Client: The target is bacterial large ribosomal subunit protein uL24: MKKIRKGDKVKVIAGNDRGREGDVMRVYPNIERIIVKGVGIITRHQRPTQRQREGGIIEREGTIPLSNVLLICPECDRPTRVGFTVLETGEKLRLCKQCGQSFD

The starting nanobody is: QVQLVESGGGLVQAGGSLRLSCVVSGSTDRVVLMGWYRQAPGKQRELVAAITLSGTAYYVDSVKGRFTISKDNAKKTVYLQMNSLKPEDTADYFCNLRRYIGGFRDVWGQGTQVTVSS

In silico complex, binder last:
Amino acid sequence: MKKIRKGDKVKVIAGNDRGREGDVMRVYPNIERIIVKGVGIITRHQRPTQRQREGGIIEREGTIPLSNVLLICPECDRPTRVGFTVLETGEKLRLCKQCGQSFD
Amino acid sequence: QVQLVESGGGLVQAGGSLRLSCVVSGSTDRVVLMGWYRQAPGKQRELVAAITLSGTAYYVDSVKGRFTISKDNAKKTVYLQMNSLKPEDTADYFCNLRRYIGGFRDVWGQGTQVTVSS
């Protein structure tokens, strides 16, 4: 079970984007990296075509390390470490360690 | 400091309904989950239903579609609506409140008996 998932809101706590917040667009768990909207912007060259002369420079979110972010709890709106609680049904819920609430 | 008092149990015919209530007194800070468990004679206590503070409910398979857990935050009360009761639902029903305070801590009520006659 993953601590941070697509659609979560996160705060960047380390690296060049420290202090920024954004929604998780994608998680790459095997390499422990993440794409966060508006964070880690990189410039990419796209070859111009005969019809798209302005397509040569684009900006998009690059990956940042998962270790650089904390989840922002949807209930208390604070950056938090994530714990888990497990129901006897086998359901595993995320736990906000700041406010104690379970989510998802 | 936190106390749970269950009510609403009793004797009911198969196919009948009961509504259990659990009144919470004391602090409700850092509540992870609230829920209902049951224990039949000679069996271990088992989860029936759980609810998060935001209102998301979870059920064991044997009660899905028949039982509904809900809460009223203003009254600090958790409910279990039990419909289409079966003899196998006969048990002592316990309210539970789980808190996270340097670790998980469970608070239990004293229970309310539900007996479903065949």
């Amino acid at each position: 079970m993953k601590k941070i998932r697509k659609g979560d809101k996160v705060k960047v706590i380390a690296g060049n984007d420290r202090g920024r917040e954004g929604d998780v667009m994608r998680v790459y768990p095997n390499i422990e990296r993440i794409i966060v909207k508006g964070v880690g912007i990189i410039t990419r060259h796209q070859r111009p075509t005969q019809r798209q002369r302005e397509g040569g420079i684009i900006e998009r979110e690059g990956t940042i390390p998962l270790s650089n972010v904390l989840l922002i709890c949807p209930e208390c709106d604070r950056p938090t470490r994530v714990g888990f609680t497990v129901l006897e049904t086998g359901e595993k819920l995320r736990l906000c360690k700041q406010c104690g609430q379970s989510f998802d | 400091q936190v106390q749970l008092v269950e009510s609403g149990g009793g004797l009911v015919q198969a196919g009948g309904s009961l509504r259990l209530s659990c009144v919470v007194s004391g602090s409700t800070d850092r509540v992870v989950l609230m829920g209902w468990y049951r224990q039949a004679p000679g069996k271990q206590r088992e989860l029936v239903a759980a609810i998060t503070l935001s209102g998301t409910a979870y059920y064991v398979d044997s009660v899905k579609g028949r039982f509904t857990i809900s809460k009223d935050n203003a009254k600090k009360t958790v409910y279990l609506q039990m419909n289409s009761l079966k003899p196998e639902d006969t048990a002592d029903y316990f309210c539970n409140l789980r808190r996270y305070i340097g670790g998980f801590r469970d608070v239990w009520g004293q229970g309310t008996q539900v007996t479903v006659s065949s």

Consultant: Every structure and every effect on binding here is a computed prediction, not a measurement.

Client: Numbering each chain sequentially, the first trial changes binder arginine 98, which hydrogen-bonds to target Thr85, to isoleucine. Is the interaction likely to be reinforced?

Consultant: No, likely badly undermined, with no reliable binding pose. Isoleucine's side chain cannot hydrogen-bond, which may explain it.

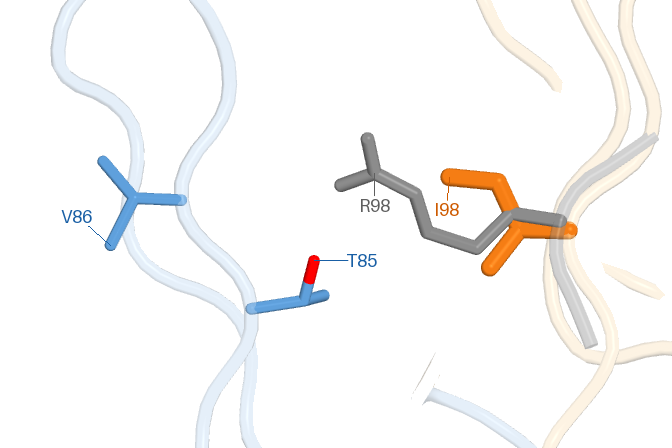
Arginine 98 (gray) to isoleucine (orange), overlaid on the earlier pose, with target Thr85 and Val86 (blue). Dashes in these pictures mark polar contacts in a single prediction; the text counts only contacts that most of the models share.

Client: Binder Phe104 rests against target Thr85 and Leu95. True or false: phenylalanine 104 to tyrosine changes binding very little.

Consultant: False; predicted binding deteriorates, and placement becomes uncertain. Perhaps the rigid ring holds the added hydroxyl at an awkward spot.

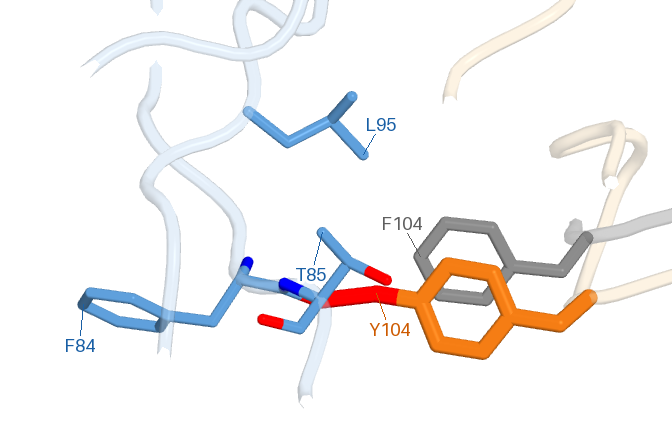
Phenylalanine 104 to tyrosine, with target Phe84, Thr85 and Leu95.

Client: Binder Val31 grazes target Gly100 and Gln101. Will the target be bound less tightly after valine 31 to alanine?

Consultant: Yes, less tightly in the prediction, without a dependable pose. Such faint contacts hardly explain the loss.

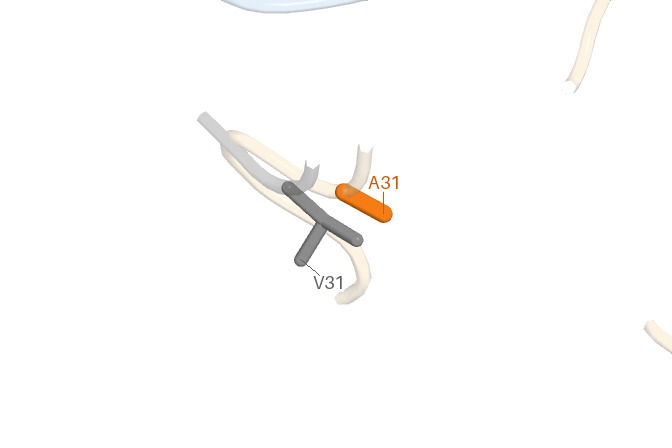
Valine 31 to alanine, with no target residue close enough to draw.

Client: Give a verdict on arginine 98 to leucine, again at the hydrogen bond to target Thr85: tighter, looser or the same?

Consultant: Much looser, as modelled, and with no trustworthy pose. As with isoleucine, a hydrocarbon apparently cannot stand in for arginine's long reach and polar tip.

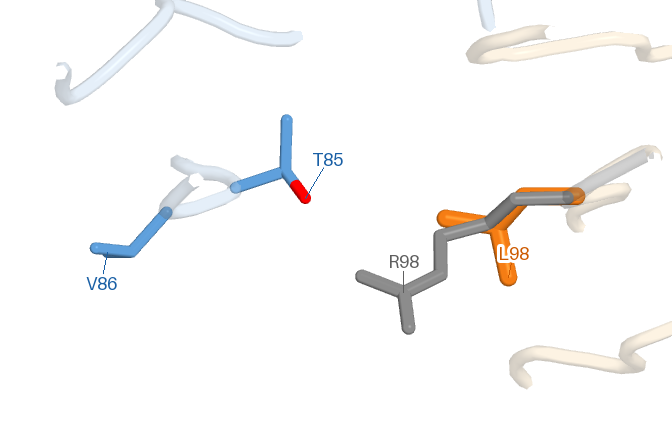
Arginine 98 to leucine, overlaid on the earlier pose, with target Thr85 and Val86.

Client: In CDR2, binder Thr52 just brushes target Leu93 and Ser102. Say whether threonine 52 to isoleucine raises binding.

Consultant: It does in the prediction, and this design becomes the parent, the one we build on. Ile52 presses against target Ser102, although binder Leu33 loses its packing with target Leu93. The slightly larger, nonpolar side chain probably fills the space better.

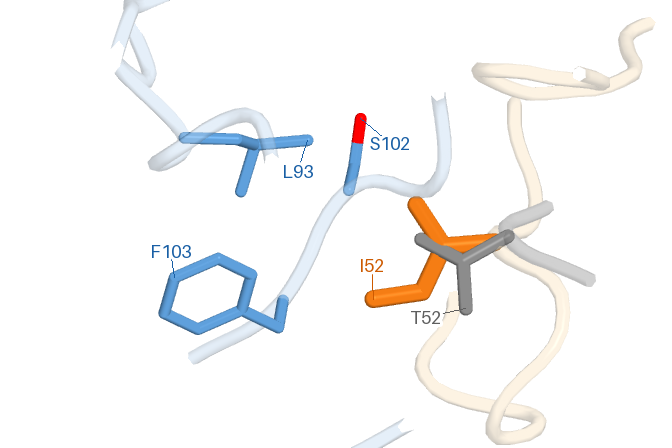
Threonine 52 to isoleucine, with target Leu93, Ser102 and Phe103.

Client: In CDR3, binder Tyr100 leans on target Leu95. Does tyrosine 100 to serine weaken or strengthen the grip?

Consultant: It greatly weakens the predicted grip, leaving the pose unresolved. Serine presumably gives up the ring's contact and supplies nothing in return.

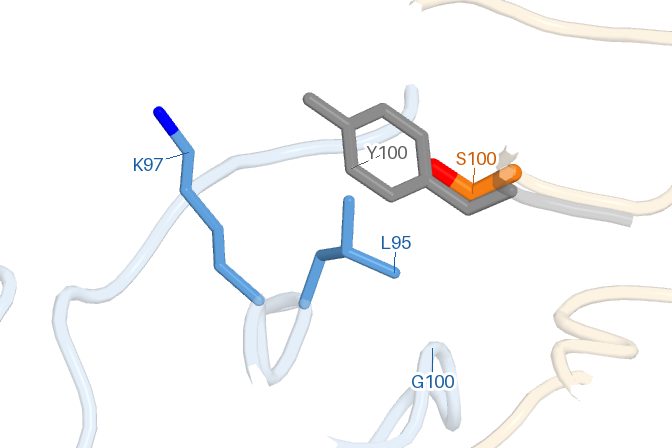
Tyrosine 100 to serine, overlaid on the parent's pose, with target Leu95, Lys97 and Gly100.

Client: Binder Ile52 sits against target Ser102. Is isoleucine 52 to tyrosine likely to reinforce the interaction?

Consultant: No, it likely undermines it severely. No convincing pose emerges, suggesting that the ring is too bulky here.

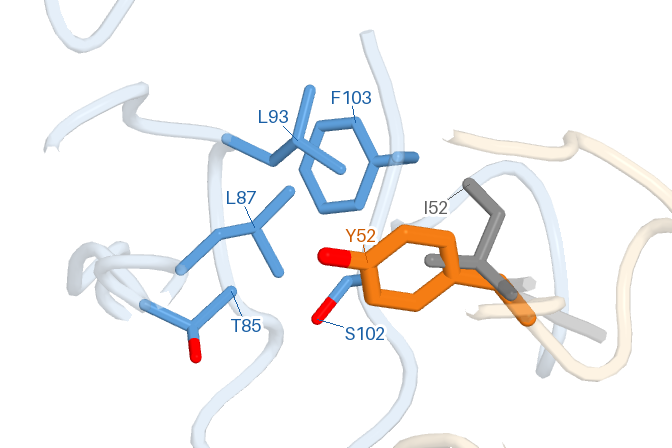
Isoleucine 52 to tyrosine, with target Leu93, Ser102 and Phe103 among its neighbours.

Client: Binder Leu33, in CDR1, now only skims target Thr85 and Leu87. True or false: leucine 33 to arginine changes binding very little.

Consultant: False; computed binding deteriorates. Arg33 hydrogen-bonds to the backbone of target Cys99 and meets target Gln101, but the binder shifts. Its Val32, Leu47 and Ile52 lose interactions with target Thr85, Glu88 and Ser102, respectively, which probably outweighs the gains.

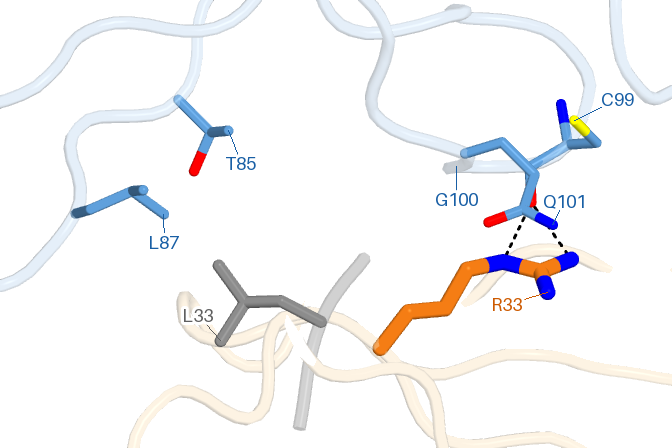
Leucine 33 to arginine, with target Thr85, Leu87, Cys99, Gly100 and Gln101.

Client: Will the target be bound less tightly after valine 31 to phenylalanine, where the binder lightly touches target Gly100 and Gln101?

Consultant: Yes, less tightly, as modelled. The ring merely grazes those residues and target Ser102. Binder Ile52 and Leu53 gain packing with target Phe103 and Glu75, respectively, but binder Val32 loses its packing with target Thr85, which may matter more.

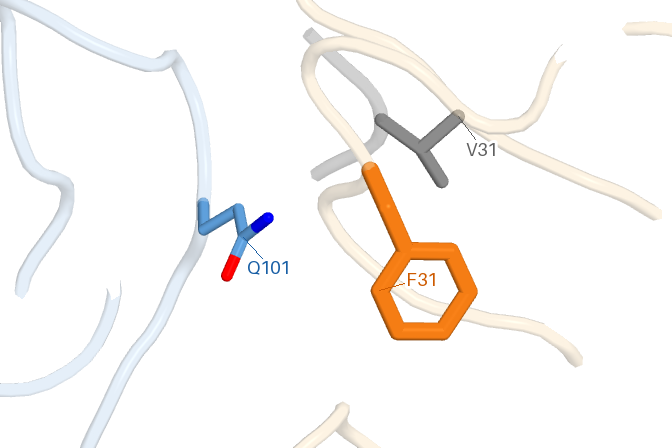
Valine 31 to phenylalanine, with target Gln101.

Client: Give a verdict on tyrosine 100 to aspartate, replacing the ring that lies on target Leu95: tighter, looser or the same?

Consultant: About the same predicted binding, so the parent keeps tyrosine. Asp100 forms a salt bridge with target Lys97, plausibly compensating for the lost packing as neutral serine cannot.

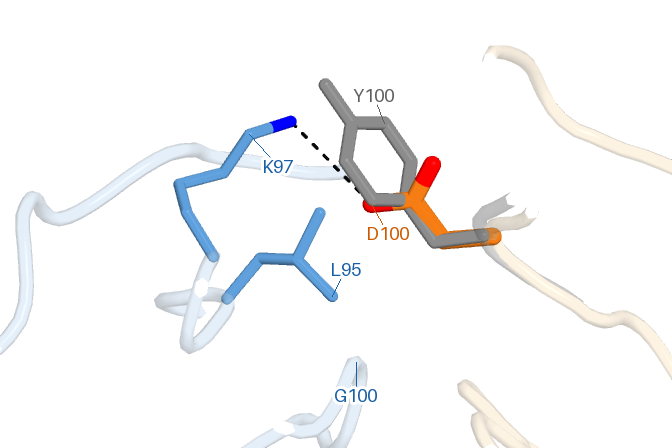
Tyrosine 100 to aspartate, with target Leu95, Lys97 and Gly100.

Client: Binder Arg30, in CDR1, hydrogen-bonds to the target backbone at Lys97 and Gln98 and lies against target Cys99. Does arginine 30 to lysine weaken or strengthen the grip?

Consultant: It sharply weakens the computed grip, with no reliable pose. Lysine keeps the charge, so arginine's broad, multi-donor tip is probably what counts.

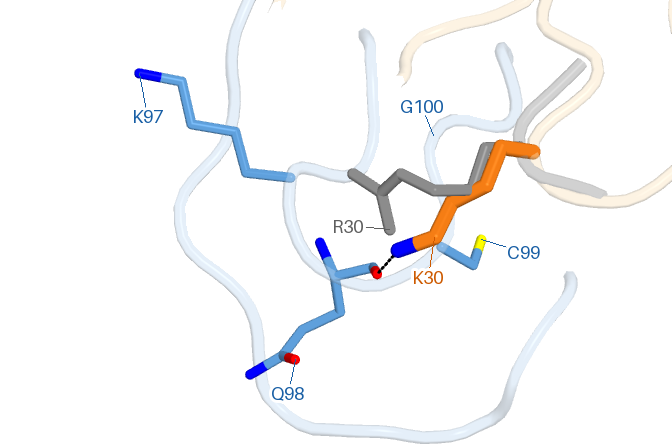
Arginine 30 to lysine, with target Lys97, Gln98, Cys99 and Gly100.

Client: At those same backbone contacts, is arginine 30 to asparagine likely to reinforce the interaction?

Consultant: No, it likely undermines it greatly, and placement is again uncertain. Asparagine can donate hydrogen bonds but is presumably too short to make these.

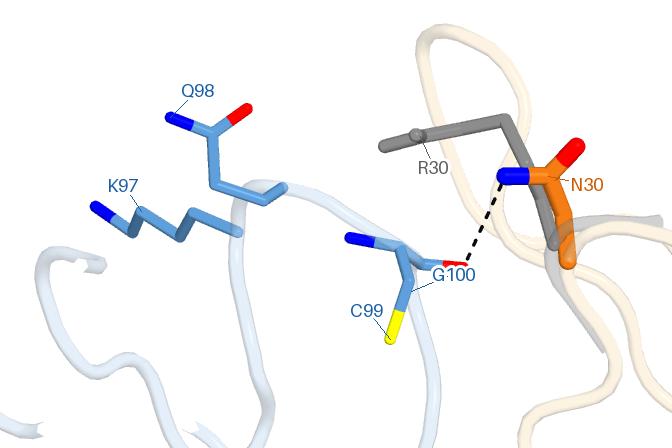
Arginine 30 to asparagine, with target Lys97, Gln98, Cys99 and Gly100.

Client: Binder Leu53, in CDR2, rests on target Gln101. Say whether leucine 53 to methionine raises binding.

Consultant: It does, by prediction, and the replacement joins the parent. Met53 still rests on target Gln101, so the contacts don't explain the gain; an unbranched, flexible chain may simply fit better.

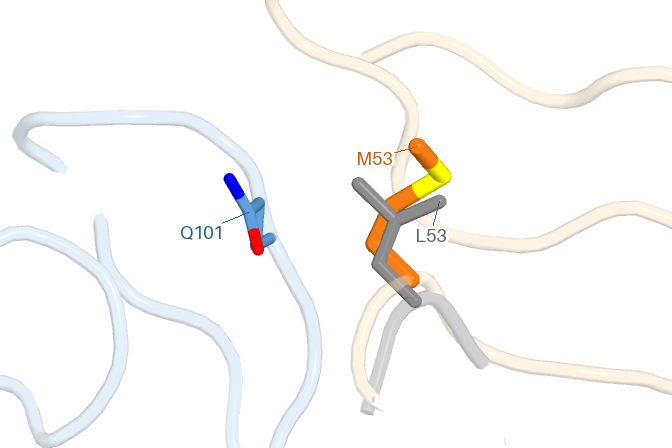
Leucine 53 to methionine, with target Gln101.

Client: Binder Arg30 now lies against target Cys99 and Gly100 while keeping its backbone bonds. Does arginine 30 to phenylalanine weaken or strengthen the grip?

Consultant: It weakens the predicted grip. Phe30 retains contact with target Cys99, but packing apparently cannot make up for the missing hydrogen bonds.

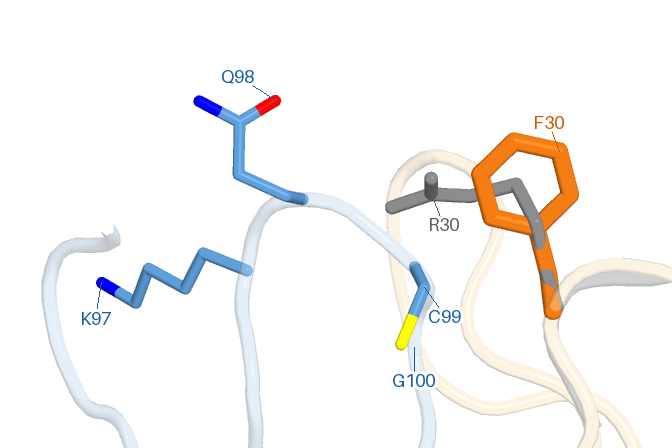
Arginine 30 to phenylalanine, with target Lys97, Gln98, Cys99 and Gly100.

Client: Binder Phe104, in CDR3, covers target Thr85 and Leu95. Is the interaction likely to be reinforced by phenylalanine 104 to glutamine?

Consultant: Yes, likely reinforced, making this the new parent. Gln104 keeps that packing and hydrogen-bonds to target Thr85 and the backbone of target Phe84. Binder Arg98 gains a hydrogen bond to the target's Val86 backbone, and binder Tyr100 settles against target Lys97 and Gly100. A flexible amide probably satisfies this strand's polar groups better than either aromatic ring.

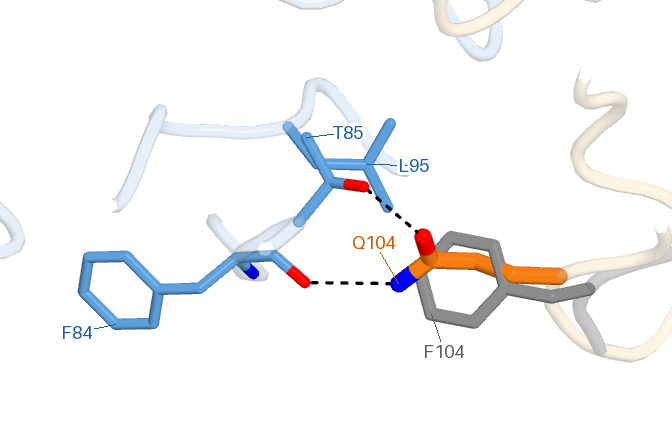
Phenylalanine 104 to glutamine, with target Phe84, Thr85 and Leu95.

Client: Binder Tyr58, in CDR2, spans target Leu87, Glu91 and Leu93. True or false: tyrosine 58 to methionine changes binding very little from the parent.

Consultant: False; modelled binding deteriorates. Met58 keeps the leucines but loses target Glu91, and binder Arg98 loses its bond to target Val86. The broad ring probably covers this patch better.

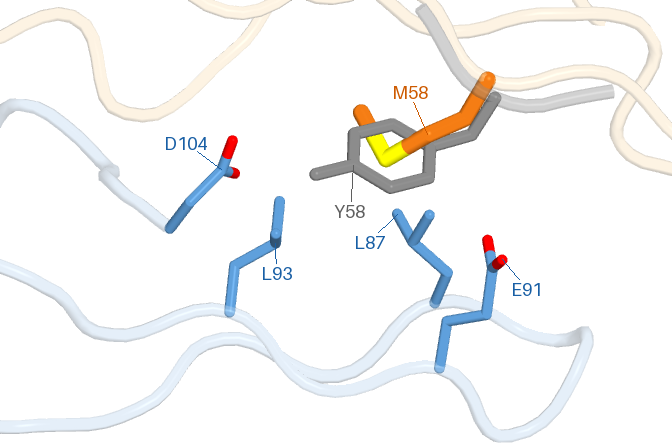
Tyrosine 58 to methionine, with target Leu87, Glu91, Leu93 and Asp104.

Client: Binder Thr56, also in CDR2, hydrogen-bonds to target Asp104. Will the target be bound less tightly after threonine 56 to lysine?

Consultant: No, about equally tightly by prediction, so threonine stays. Lys56 lies against target Asp104 and forms a salt bridge, but the backbone-to-backbone hydrogen bond between binder Val32 and target Ser102 disappears. Gain and loss may cancel.

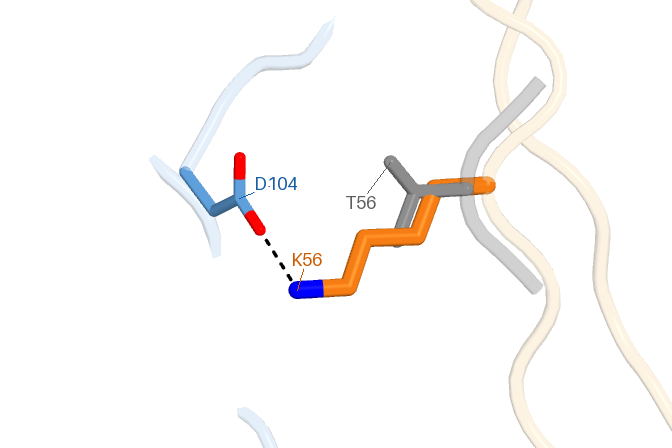
Threonine 56 to lysine, with target Asp104.

Client: Binder Met53 contacts target Gln101. Give a verdict on returning methionine 53 to leucine: tighter, looser or the same?

Consultant: Much looser, as computed. Leucine still meets target Gln101, while target Glu88 trades a hydrogen bond with the binder's Leu47 backbone for one with binder Tyr37. That hardly explains so large a drop, but both trials here favor methionine.

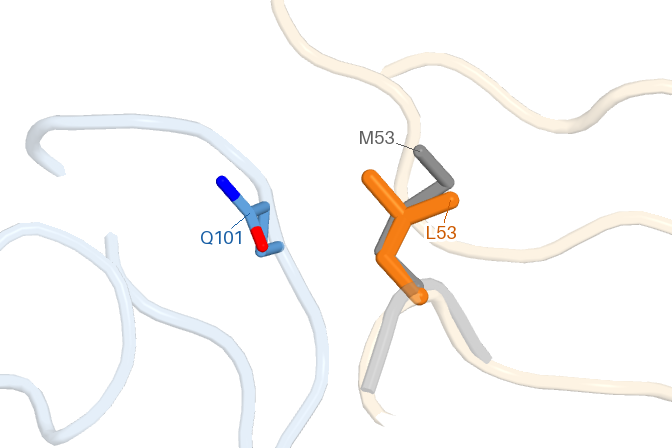
Methionine 53 to leucine, with target Gln101.

Client: Which design is best overall?

Consultant: The one combining threonine 52 to isoleucine, leucine 53 to methionine and phenylalanine 104 to glutamine. Its predicted binding is far better than the starting design's, with moderate confidence in the interface.

Its sequence is: QVQLVESGGGLVQAGGSLRLSCVVSGSTDRVVLMGWYRQAPGKQRELVAAIIMSGTAYYVDSVKGRFTISKDNAKKTVYLQMNSLKPEDTADYFCNLRRYIGGQRDVWGQGTQVTVSS

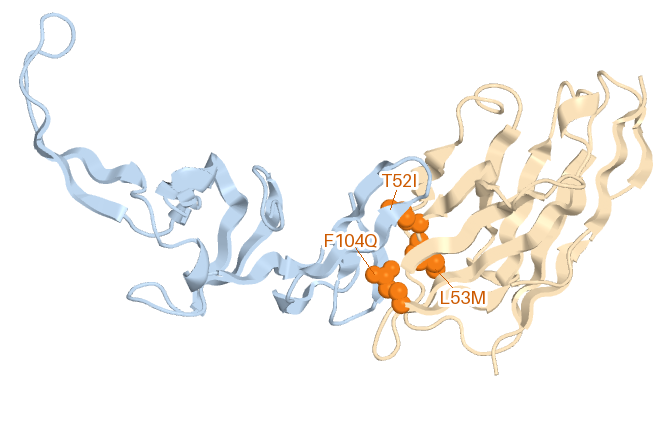
The final complex, with the target pale blue, the binder pale orange and the replaced side chains as orange spheres.

Client: What does this target want from a binder?

Consultant: The predictions favor long hydrogen-bonding side chains that reach its backbone: binder Arg30 at target Lys97 and Gln98, and binder Arg98 and Gln104 along target Phe84 to Val86.

Around these, they favor fitted packing: binder Val32 on target Thr85 and Leu95, medium-sized Ile52 on target Ser102, flexible Met53 on target Gln101, and aromatic Tyr58 across target Leu87, Glu91 and Leu93. The binder's Leu47 backbone bonds to target Glu88. Binder position 100 accepts tyrosine's packing or aspartate's salt bridge, and 56 accepts threonine or lysine.

On the binder, they argue against replacing Arg30, even with lysine, and against aliphatic residues at 98, serine at 100, tyrosine at 52 or 104, alanine or phenylalanine at 31, and arginine at 33. A new contact seems worth little when it costs established ones.